Fitting a nanobody to a SecDF head domain

How does a binder cover a surface where oily side chains, exposed backbone and charged groups lie side by side? Nonpolar patches need a matching shape, while polar groups need partners to replace the water they lose. That is the problem posed by this site on a SecDF P1 head subdomain domain-containing protein from Alphaproteobacteria.

The target sequence: MRRLFGGVAVALAAASPLTAPAAAEPVWLEVSQAISGTDQRSGQAVVNFILTTAGREVFARFTAAHVGRRIDIRVDGKTWLRPVIQEPVNGGIGQIPVPTVEAGRVLARRLATEGARLEVEAVE

The starting nanobody: QVQLVESGGGSVQAGGSLRLSCVASGDLSSILWLGWFRQAPGKEREGVAALILDDGEAYYADSVKGRFTVSLDNAKNTVYLQMNSLKPEDTALYYCAAIDGSGPFSSLSGGTLYWGQGTQVTVSA

Structure prediction before any mutation:
């Protein structure tokens, strides 16, 4: 249970008898570019991001370590995706579906800003 | 699975108002945002308004800001679109949509969209 912020809730329970994996902590990914777009057929707005070389390497290691697990993908503490990792992601690119073009422009602008926190964390 | 059922469409004159409803059912535990899209004849479907369920933040297309309001009644699992000051340009088939962010992640895609069947809104001059 996480106490305060984002998609992890306040601690209520007795400690788990099982040791949590060390990779349960958030991992920060460095973003090179983010561009808003739209899938013209569905009208689904999206944000496409490209990681830096360092970000790509971190994400490749993270996804390789968590195949079969659900992860949170967060921007500034807000969860935008909660996917299951099917295979390692080595290309350093990704896509976030968003509900409107405006949401996409705001998110892409934020991700392109130095200091933005694109984070991933294993949740299962 | 998630099922979405829209209602509340109809015909009105310009300047009028309508409220659309979308009842969501099934397993909603992994839905990240819920909202409305529309498709006018001969045009691509576009996002109109949505709520992020984690923090209640709403997003609107520029063309509807100030006229449309999205809201959620958690007790009824129902999202609403209040449409005021309607214009003929708002004529479209309106769809409820939900993003299930729990789908597989590959290099370019994450999440699964669920769609309702749509409800028609017609605004006459």
């Amino acid at each position: 249970m996480r106490r305060l912020f984002g998609g992890v809730a306040v601690a209520l329970a007795a400690a788990s008898p099982l040791t949590a994996p060390a990779a349960a902590e958030p991992v920060w990914l460095e973003v090179s570019q983010a561009i808003s777009g739209t899938d013209q057929r569905s009208g689904q707005a999206v944000v496409n991001f490209i990681l830096t070389t360092a970000g790509r390497e971190v994400f490749a290691r993270f996804t390789a370590a968590h195949v079969g697990r659900r992860i949170d993908i967060r921007v500034d503490g807000k969860t935008w995706l909660r996917p299951v990792i099917q295979e390692p992601v080595n290309g350093g690119i990704g896509q976030i579906p968003v509900p409107t073009v405006e949401a996409g422009r705001v998110l892409a602008r934020r991700l392109a800003t130095e200091g933005a926190r694109l984070e991933v964390e294993a949740v299962e | 699975q998630v099922q979405l059922v829209e209602s509340g469409g109809g015909s009105v004159q310009a300047g009028g108002s309508l409220r659309l409803s979308c009842v969501a059912s099934g397993d909603l535990s992994s839905i990240l945002w819920l909202g409305w899209f529309r498709q006018a004849p001969g045009k691509e479907r576009e996002g109109v308004a949505a709520l992020i369920l984690d923090d209640g933040e709403a997003y609107y297309a520029d063309s509807v800001k100030g006229r449309f309001t999205v809201s959620l009644d958690n007790a009824k699992n129902t999202v609403y679109l209040q449409m005021n000051s309607l214009k003929p340009e708002d004529t479209a088939l309106y769809y409820c949509a939900a993003i299930d962010g729990s789908g597989p992640f590959s290099s370019l895609s994450g999440g699964t969209l669920y769609w309702g069947q749509g409800t028609q809104v017609t605004v006459s001059a």

Numbering is sequential along each chain and follows no antibody scheme. All structures and outcomes here are computed: each verdict comes from scoring a predicted interface, with no assay behind it. Each step mutates the incumbent, the best design so far, and its mutations carry forward only if the result becomes the new incumbent.

Step 1, G110R in the binder's CDR3 loop, is predicted to be neutral. The glycine only grazes target Leu81, Gln95 and Pro97, and arginine finds no lasting partner. The starting design stays.

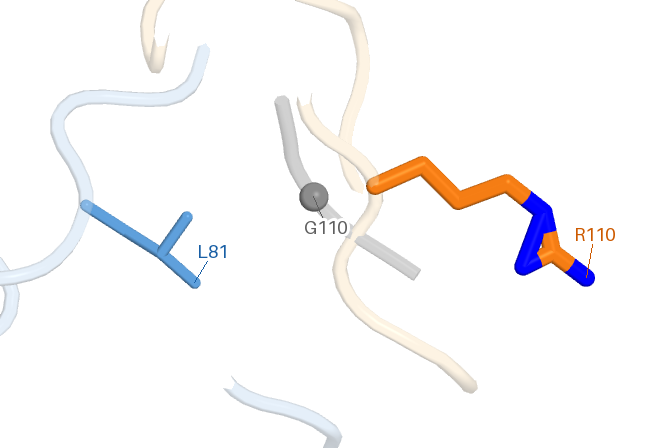
G110R beside target Leu81, with the old residue in gray, the new side chain in orange and the target in blue. Dashes in these pictures mark polar contacts in a single prediction; only those that persist from model to model count as bonds in the text.

Step 2, I99L in CDR3, is superior by the score and becomes the incumbent. Both isomers rest against target Pro97, but binder Leu32 and Asp54 now reach target Thr79, and binder Phe37 meets target Pro99. Leucine's different branching may let the surrounding interface settle, although binder Trp33 leaves target Gln44.

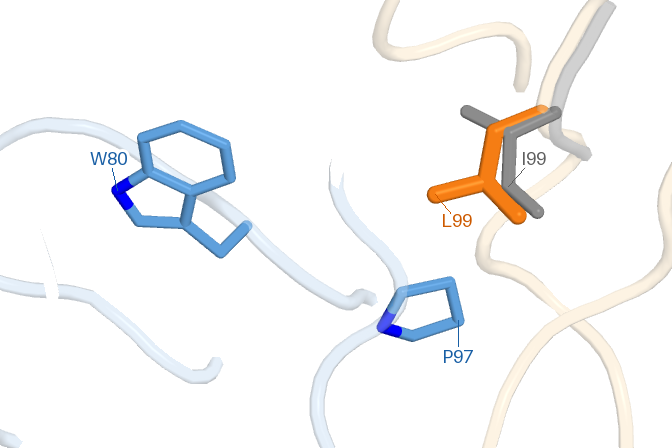
I99L with target Trp80 and Pro97.

Step 3 combines W33F, Y59R and G103W, one in each CDR, and predicted affinity is far lower. Binder Trp33 had covered target Val98 and Pro99, Tyr59 had lain along the target helix, and Gly103 had paired backbones with target Val84. The mutant cannot be placed reliably, so no contact explains the loss.

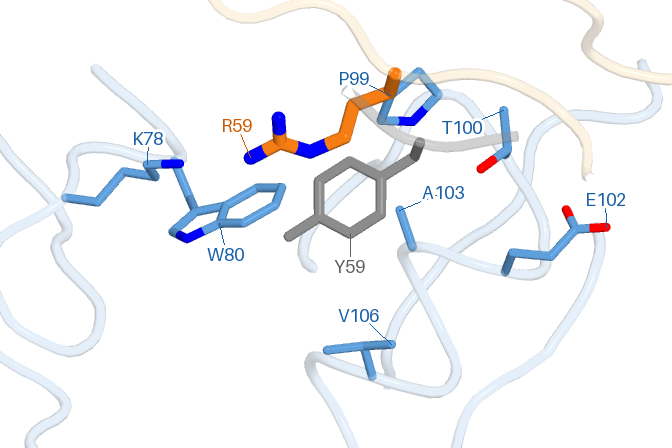
Y59R among target Lys78, Trp80, Glu102, Ala103 and Val106.

Step 4 brings I52Y in CDR2 with L108E and S109F in CDR3. Predicted affinity is much higher, and this becomes the incumbent. Where serine hardly reached the target, Phe109 lies against target Asp39, Gln44 and Pro97 and makes a backbone hydrogen bond to Gln95. Binder Tyr52 keeps isoleucine's target partners, Lys78, Trp80 and Pro99, while Glu108 remains peripheral. Binder Asp54 also gains a salt bridge to target Arg82. Added aromatic surface is a plausible cause, but no mutation is tested alone.

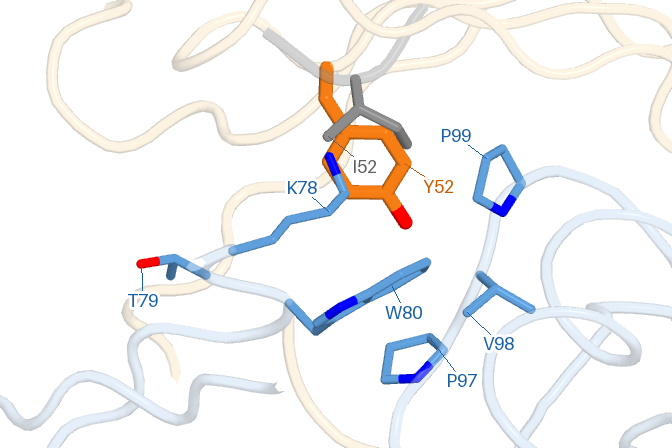
I52Y with target Lys78, Trp80 and Pro99.

Step 5, W33M with G103M and S106L, is predicted to be deleterious. Binder Met33 gives up tryptophan's hold on target Val98 and Pro99, and Met103 loses the backbone bond to target Val84. Binder Leu106 offers little in return, merely brushing target Gln95 as serine did.

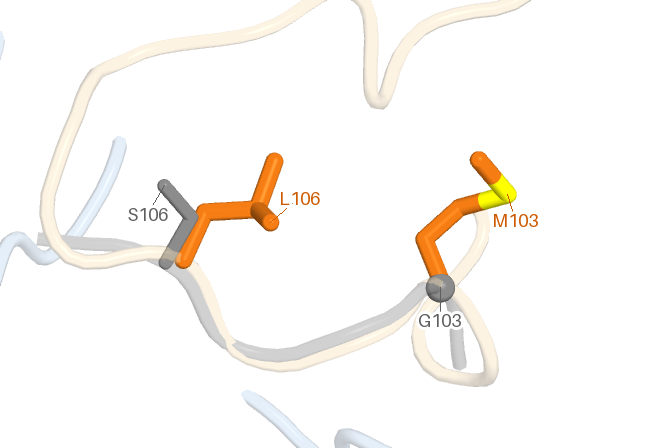
G103M and S106L, with no target residue near enough to draw.

Step 6 puts G101H, S102Y and F109W into CDR3 and is inferior by the score. Binder His101 hydrogen-bonds to the backbone of target Arg82, and Tyr102 trades that backbone for target Arg70. The larger Trp109, however, loses target Asp39 and the bond to Gln95, while binder Leu32 and Ser107 lose packing. Together, the bulkier residues may unsettle the loop.

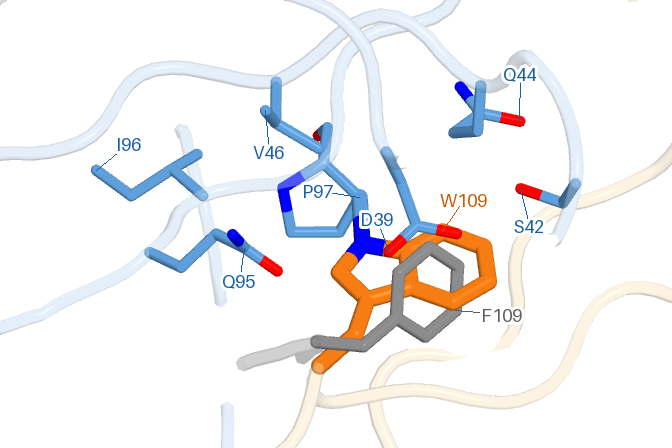
F109W with target Asp39, Gln44, Gln95 and Pro97.

Step 7 makes L32S in CDR1 and Y52K and Y59P in CDR2, a set predicted to be strongly deleterious. Binder Leu32 had contacted target Leu81 and Arg82, and both tyrosines had leaned on target Lys78 and Trp80. No trustworthy complex emerges, so lost packing and repulsion between lysines are only guesses.

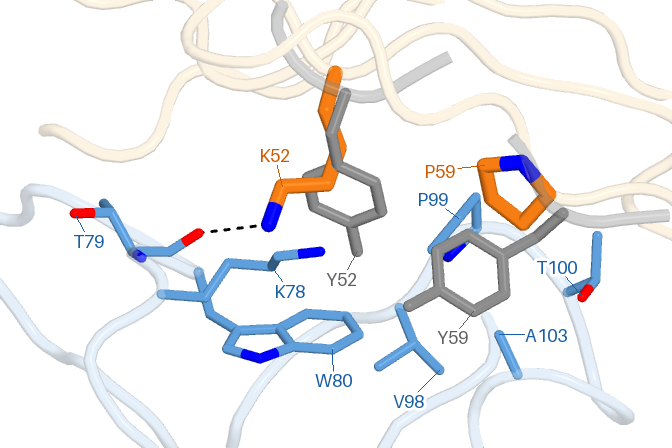
Y59P and Y52K with target Lys78, Trp80, Pro99 and Ala103.

With E57L, Y59R and F109N in step 8, predicted affinity is far lower. Binder Leu57 still touches target Lys78 but cannot form glutamate's salt bridge. Arg59 in the binder loses tyrosine's contacts with target Lys78, Trp80 and Glu102, and Asn109 only skims target Gln95. Shedding aromatic surface while making CDR2 less negative near a lysine probably suits this site poorly.

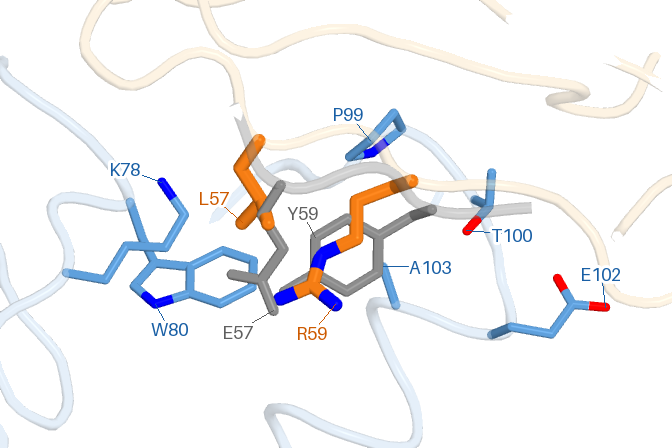
Y59R and E57L with target Lys78, Trp80, Pro99 and Ala103.

Step 9 combines L32Q, G101E and G103Y and is inferior by the score. Binder Gln32 and Glu101 find hydrogen bonds with target Arg82 and Arg70, respectively, but Tyr103 loses the backbone pairing with target Val84. Glycine can adopt backbone angles that other residues resist, which may matter for that pairing.

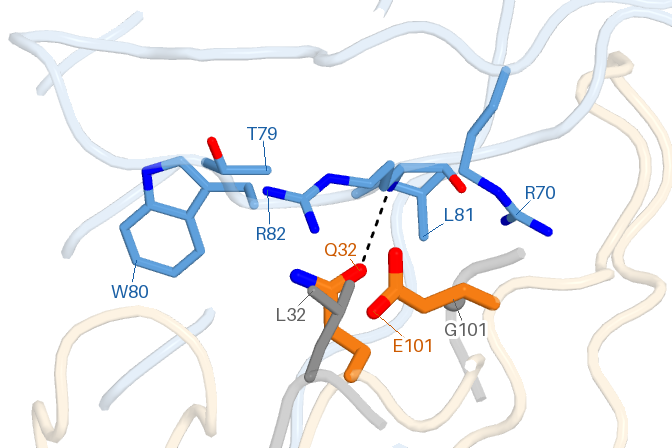
L32Q and G101E with target Arg70, Leu81 and Arg82.

Step 10, E57P with F109W and L113F, is far inferior by the score. Proline removes a salt bridge to target Lys78, and the nearby binder residues Asp54 and Asp55 lose their bridges too, suggesting a disturbed CDR2. In CDR3, Trp109 leaves phenylalanine's patch for target Leu81, while Phe113 adds contact with target Pro97.

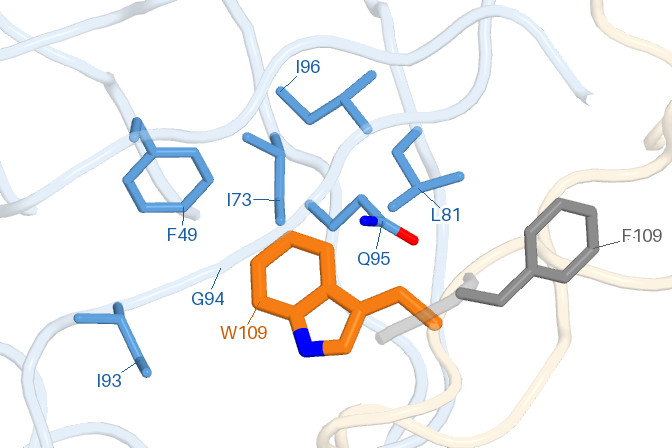
F109W with target Phe49, Ile73, Leu81 and Gln95.

Step 11 alters CDR3 with L99V, F109K and G110W, and predicted affinity is lower. The shorter Val99 scarcely reaches target Pro97, and Lys109 has no stable partner. Binder Trp110 does spread over target Leu81, Gln95 and Pro97, but apparently cannot make up for the packing lost around it.

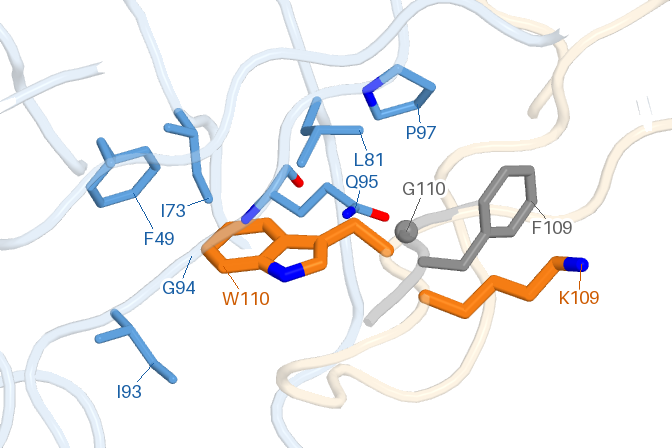
G110W and F109K with target Leu81, Gln95 and Pro97.

Step 12, G103K with P104V and F109L, is predicted to be deleterious. Binder Val104 preserves proline's contact with target Gln86. Lys103 in the binder loses the backbone bond to target Val84, which binder Ser102 takes over, and Leu109 rests only on target Gln95. That narrower coverage may contribute to the decline.

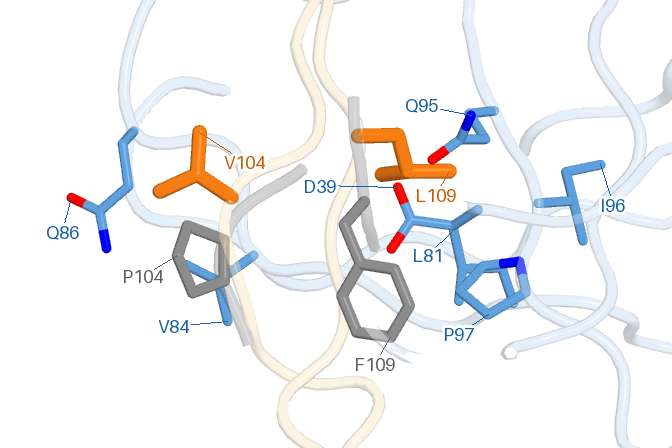
F109L and P104V with target Val84, Gln86, Gln95 and Pro97.

Step 13 makes Y52L, L99V and G110Y, and predicted affinity is much lower. Binder Leu52 retains target Lys78 but lets go of Trp80 and Pro99. Val99 in the binder still meets target Pro97, and Tyr110 gains target Leu81 and Gln95. Since the original isoleucine reached the same partners as Tyr52, shape may matter there as much as aromaticity.

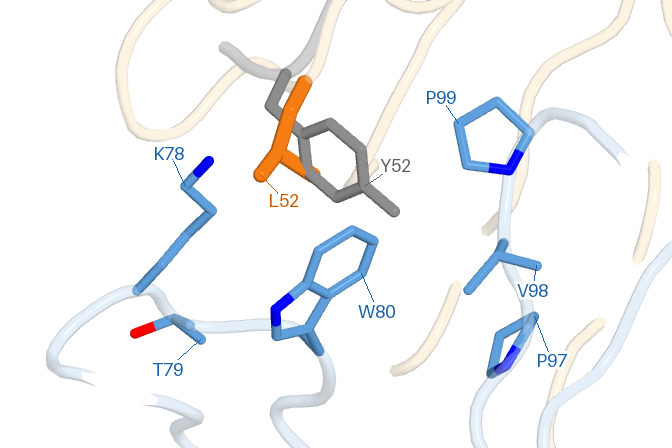
Y52L with target Lys78, Trp80 and Pro99.

Step 14 joins S30N, A50L and E108N, one per CDR, and is predicted to be strongly deleterious. Binder Ser30 and Glu108 had made only glancing contacts, whereas Ala50 sat directly against target Pro99. Leucine may be too large for that space, though the complex is too uncertain to confirm it.

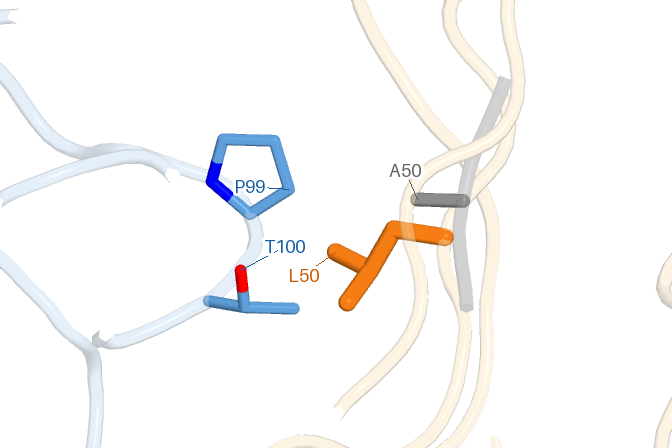
A50L with target Pro99 and Thr100.

Step 15, L34M in CDR1, leaves predicted affinity about the same. Neither hydrophobic side chain makes sustained contact with the target, and the incumbent stays.

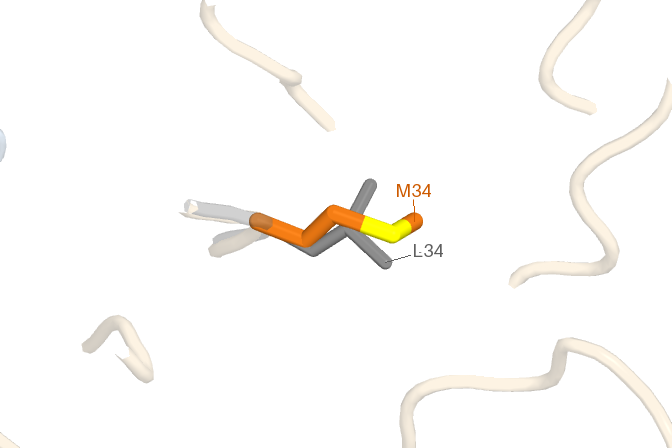
L34M, with no target residue near enough to draw.

Step 16, S107T in CDR3, is equivalent by the score and is not kept. Threonine rests on target Ile93 just as serine does. Neither its extra methyl group nor a new contact between binder Phe109 and target Val46 brings an evident benefit.

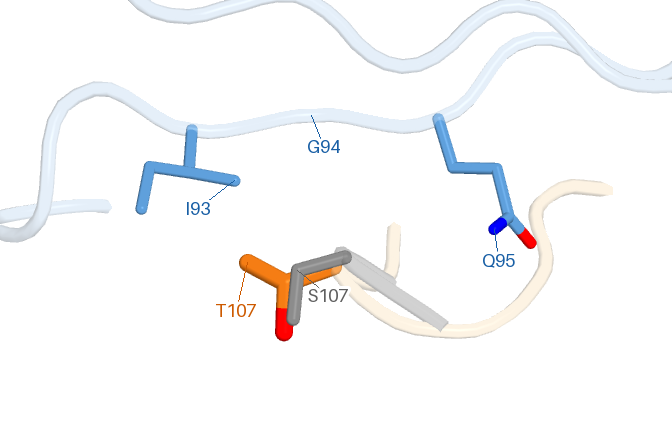
S107T with target Ile93, Gly94 and Gln95.

Step 17 combines S102G, F105P and F109L in CDR3 and is predicted to be neutral, so the incumbent stays. Binder Phe105 had occupied a hydrophobic pocket lined by target Phe59, Ile73 and Leu81. Proline vacates it, but the nanobody shifts and its Leu109 moves in. This replacement may offset both the missing ring and the lost backbone bonds to target Arg82 and Val84.

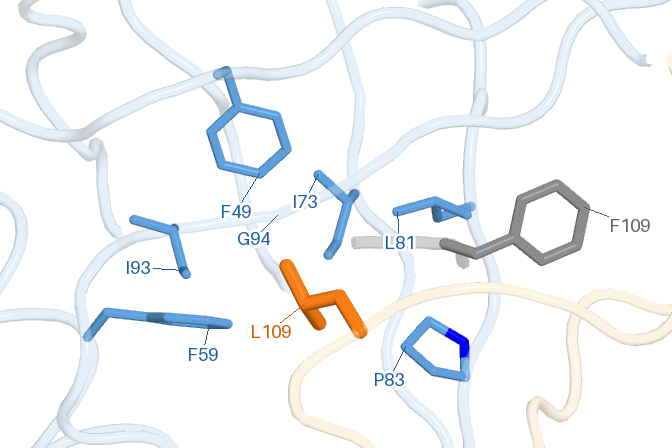
F109L with target Phe49, Phe59, Ile73 and Leu81, the old binder laid onto the new pose.

Step 18, L34M with G101S and G110S, is superior by the score and becomes the incumbent. Where glycine made only light contact, binder Ser101 sits against target Leu81 and hydrogen-bonds to the backbone of target Arg82. Binder Met34 and Ser110 have no lasting target partners. Because L34M alone was neutral, Ser101 is a plausible contributor, although its effect is not isolated.

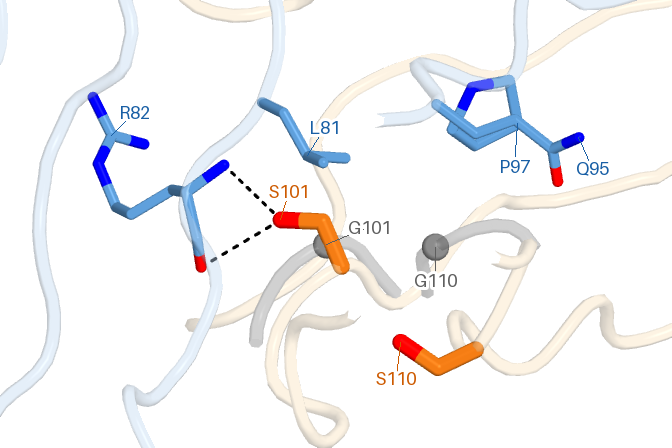
G101S and G110S with target Leu81, Arg82, Gln95 and Pro97.

That design is the best overall, carrying L34M, I52Y, I99L, G101S, L108E, S109F and G110S. Its interface is modelled with confidence, and its predicted affinity is far higher than that of the starting nanobody.

The final sequence: QVQLVESGGGSVQAGGSLRLSCVASGDLSSILWMGWFRQAPGKEREGVAALYLDDGEAYYADSVKGRFTVSLDNAKNTVYLQMNSLKPEDTALYYCAALDSSGPFSSEFSGTLYWGQGTQVTVSA

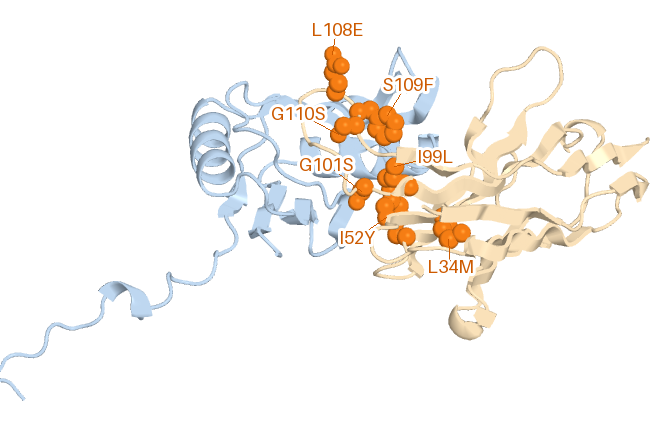
The whole final complex, with the target in pale blue, the binder in pale orange and side chains that differ from the start as orange spheres.

The predictions favor a binder that covers two nonpolar regions. One is the pocket around target Phe59, Ile73 and Leu81, filled by binder Phe105 or, in a shifted pose, by a leucine. The other runs along target Pro97 to Pro99, where the favored binder has aromatic residues at 33, 52 and 109, leucine at 99 and a small alanine at 50. Binder Tyr59 extends this coverage onto the target helix.

Around that packing, the predictions favor matched charges: binder Asp55 and Glu57 with target Lys78, binder Asp54 with target Arg82, and binder Asp62 and Lys65 with target Arg105 and Glu102. They also favor small residues, serine at binder position 101 and glycine at 103, for hydrogen bonding to the target backbone at Arg82 and Val84.

The changes to avoid are bulk at binder positions 50, 101 and 103, proline at 57 or 59, added positive charge near target Lys78, and polar or oversized replacements for Phe109. Most of these were tried alongside other mutations, so they are trends in the predictions rather than separately established effects.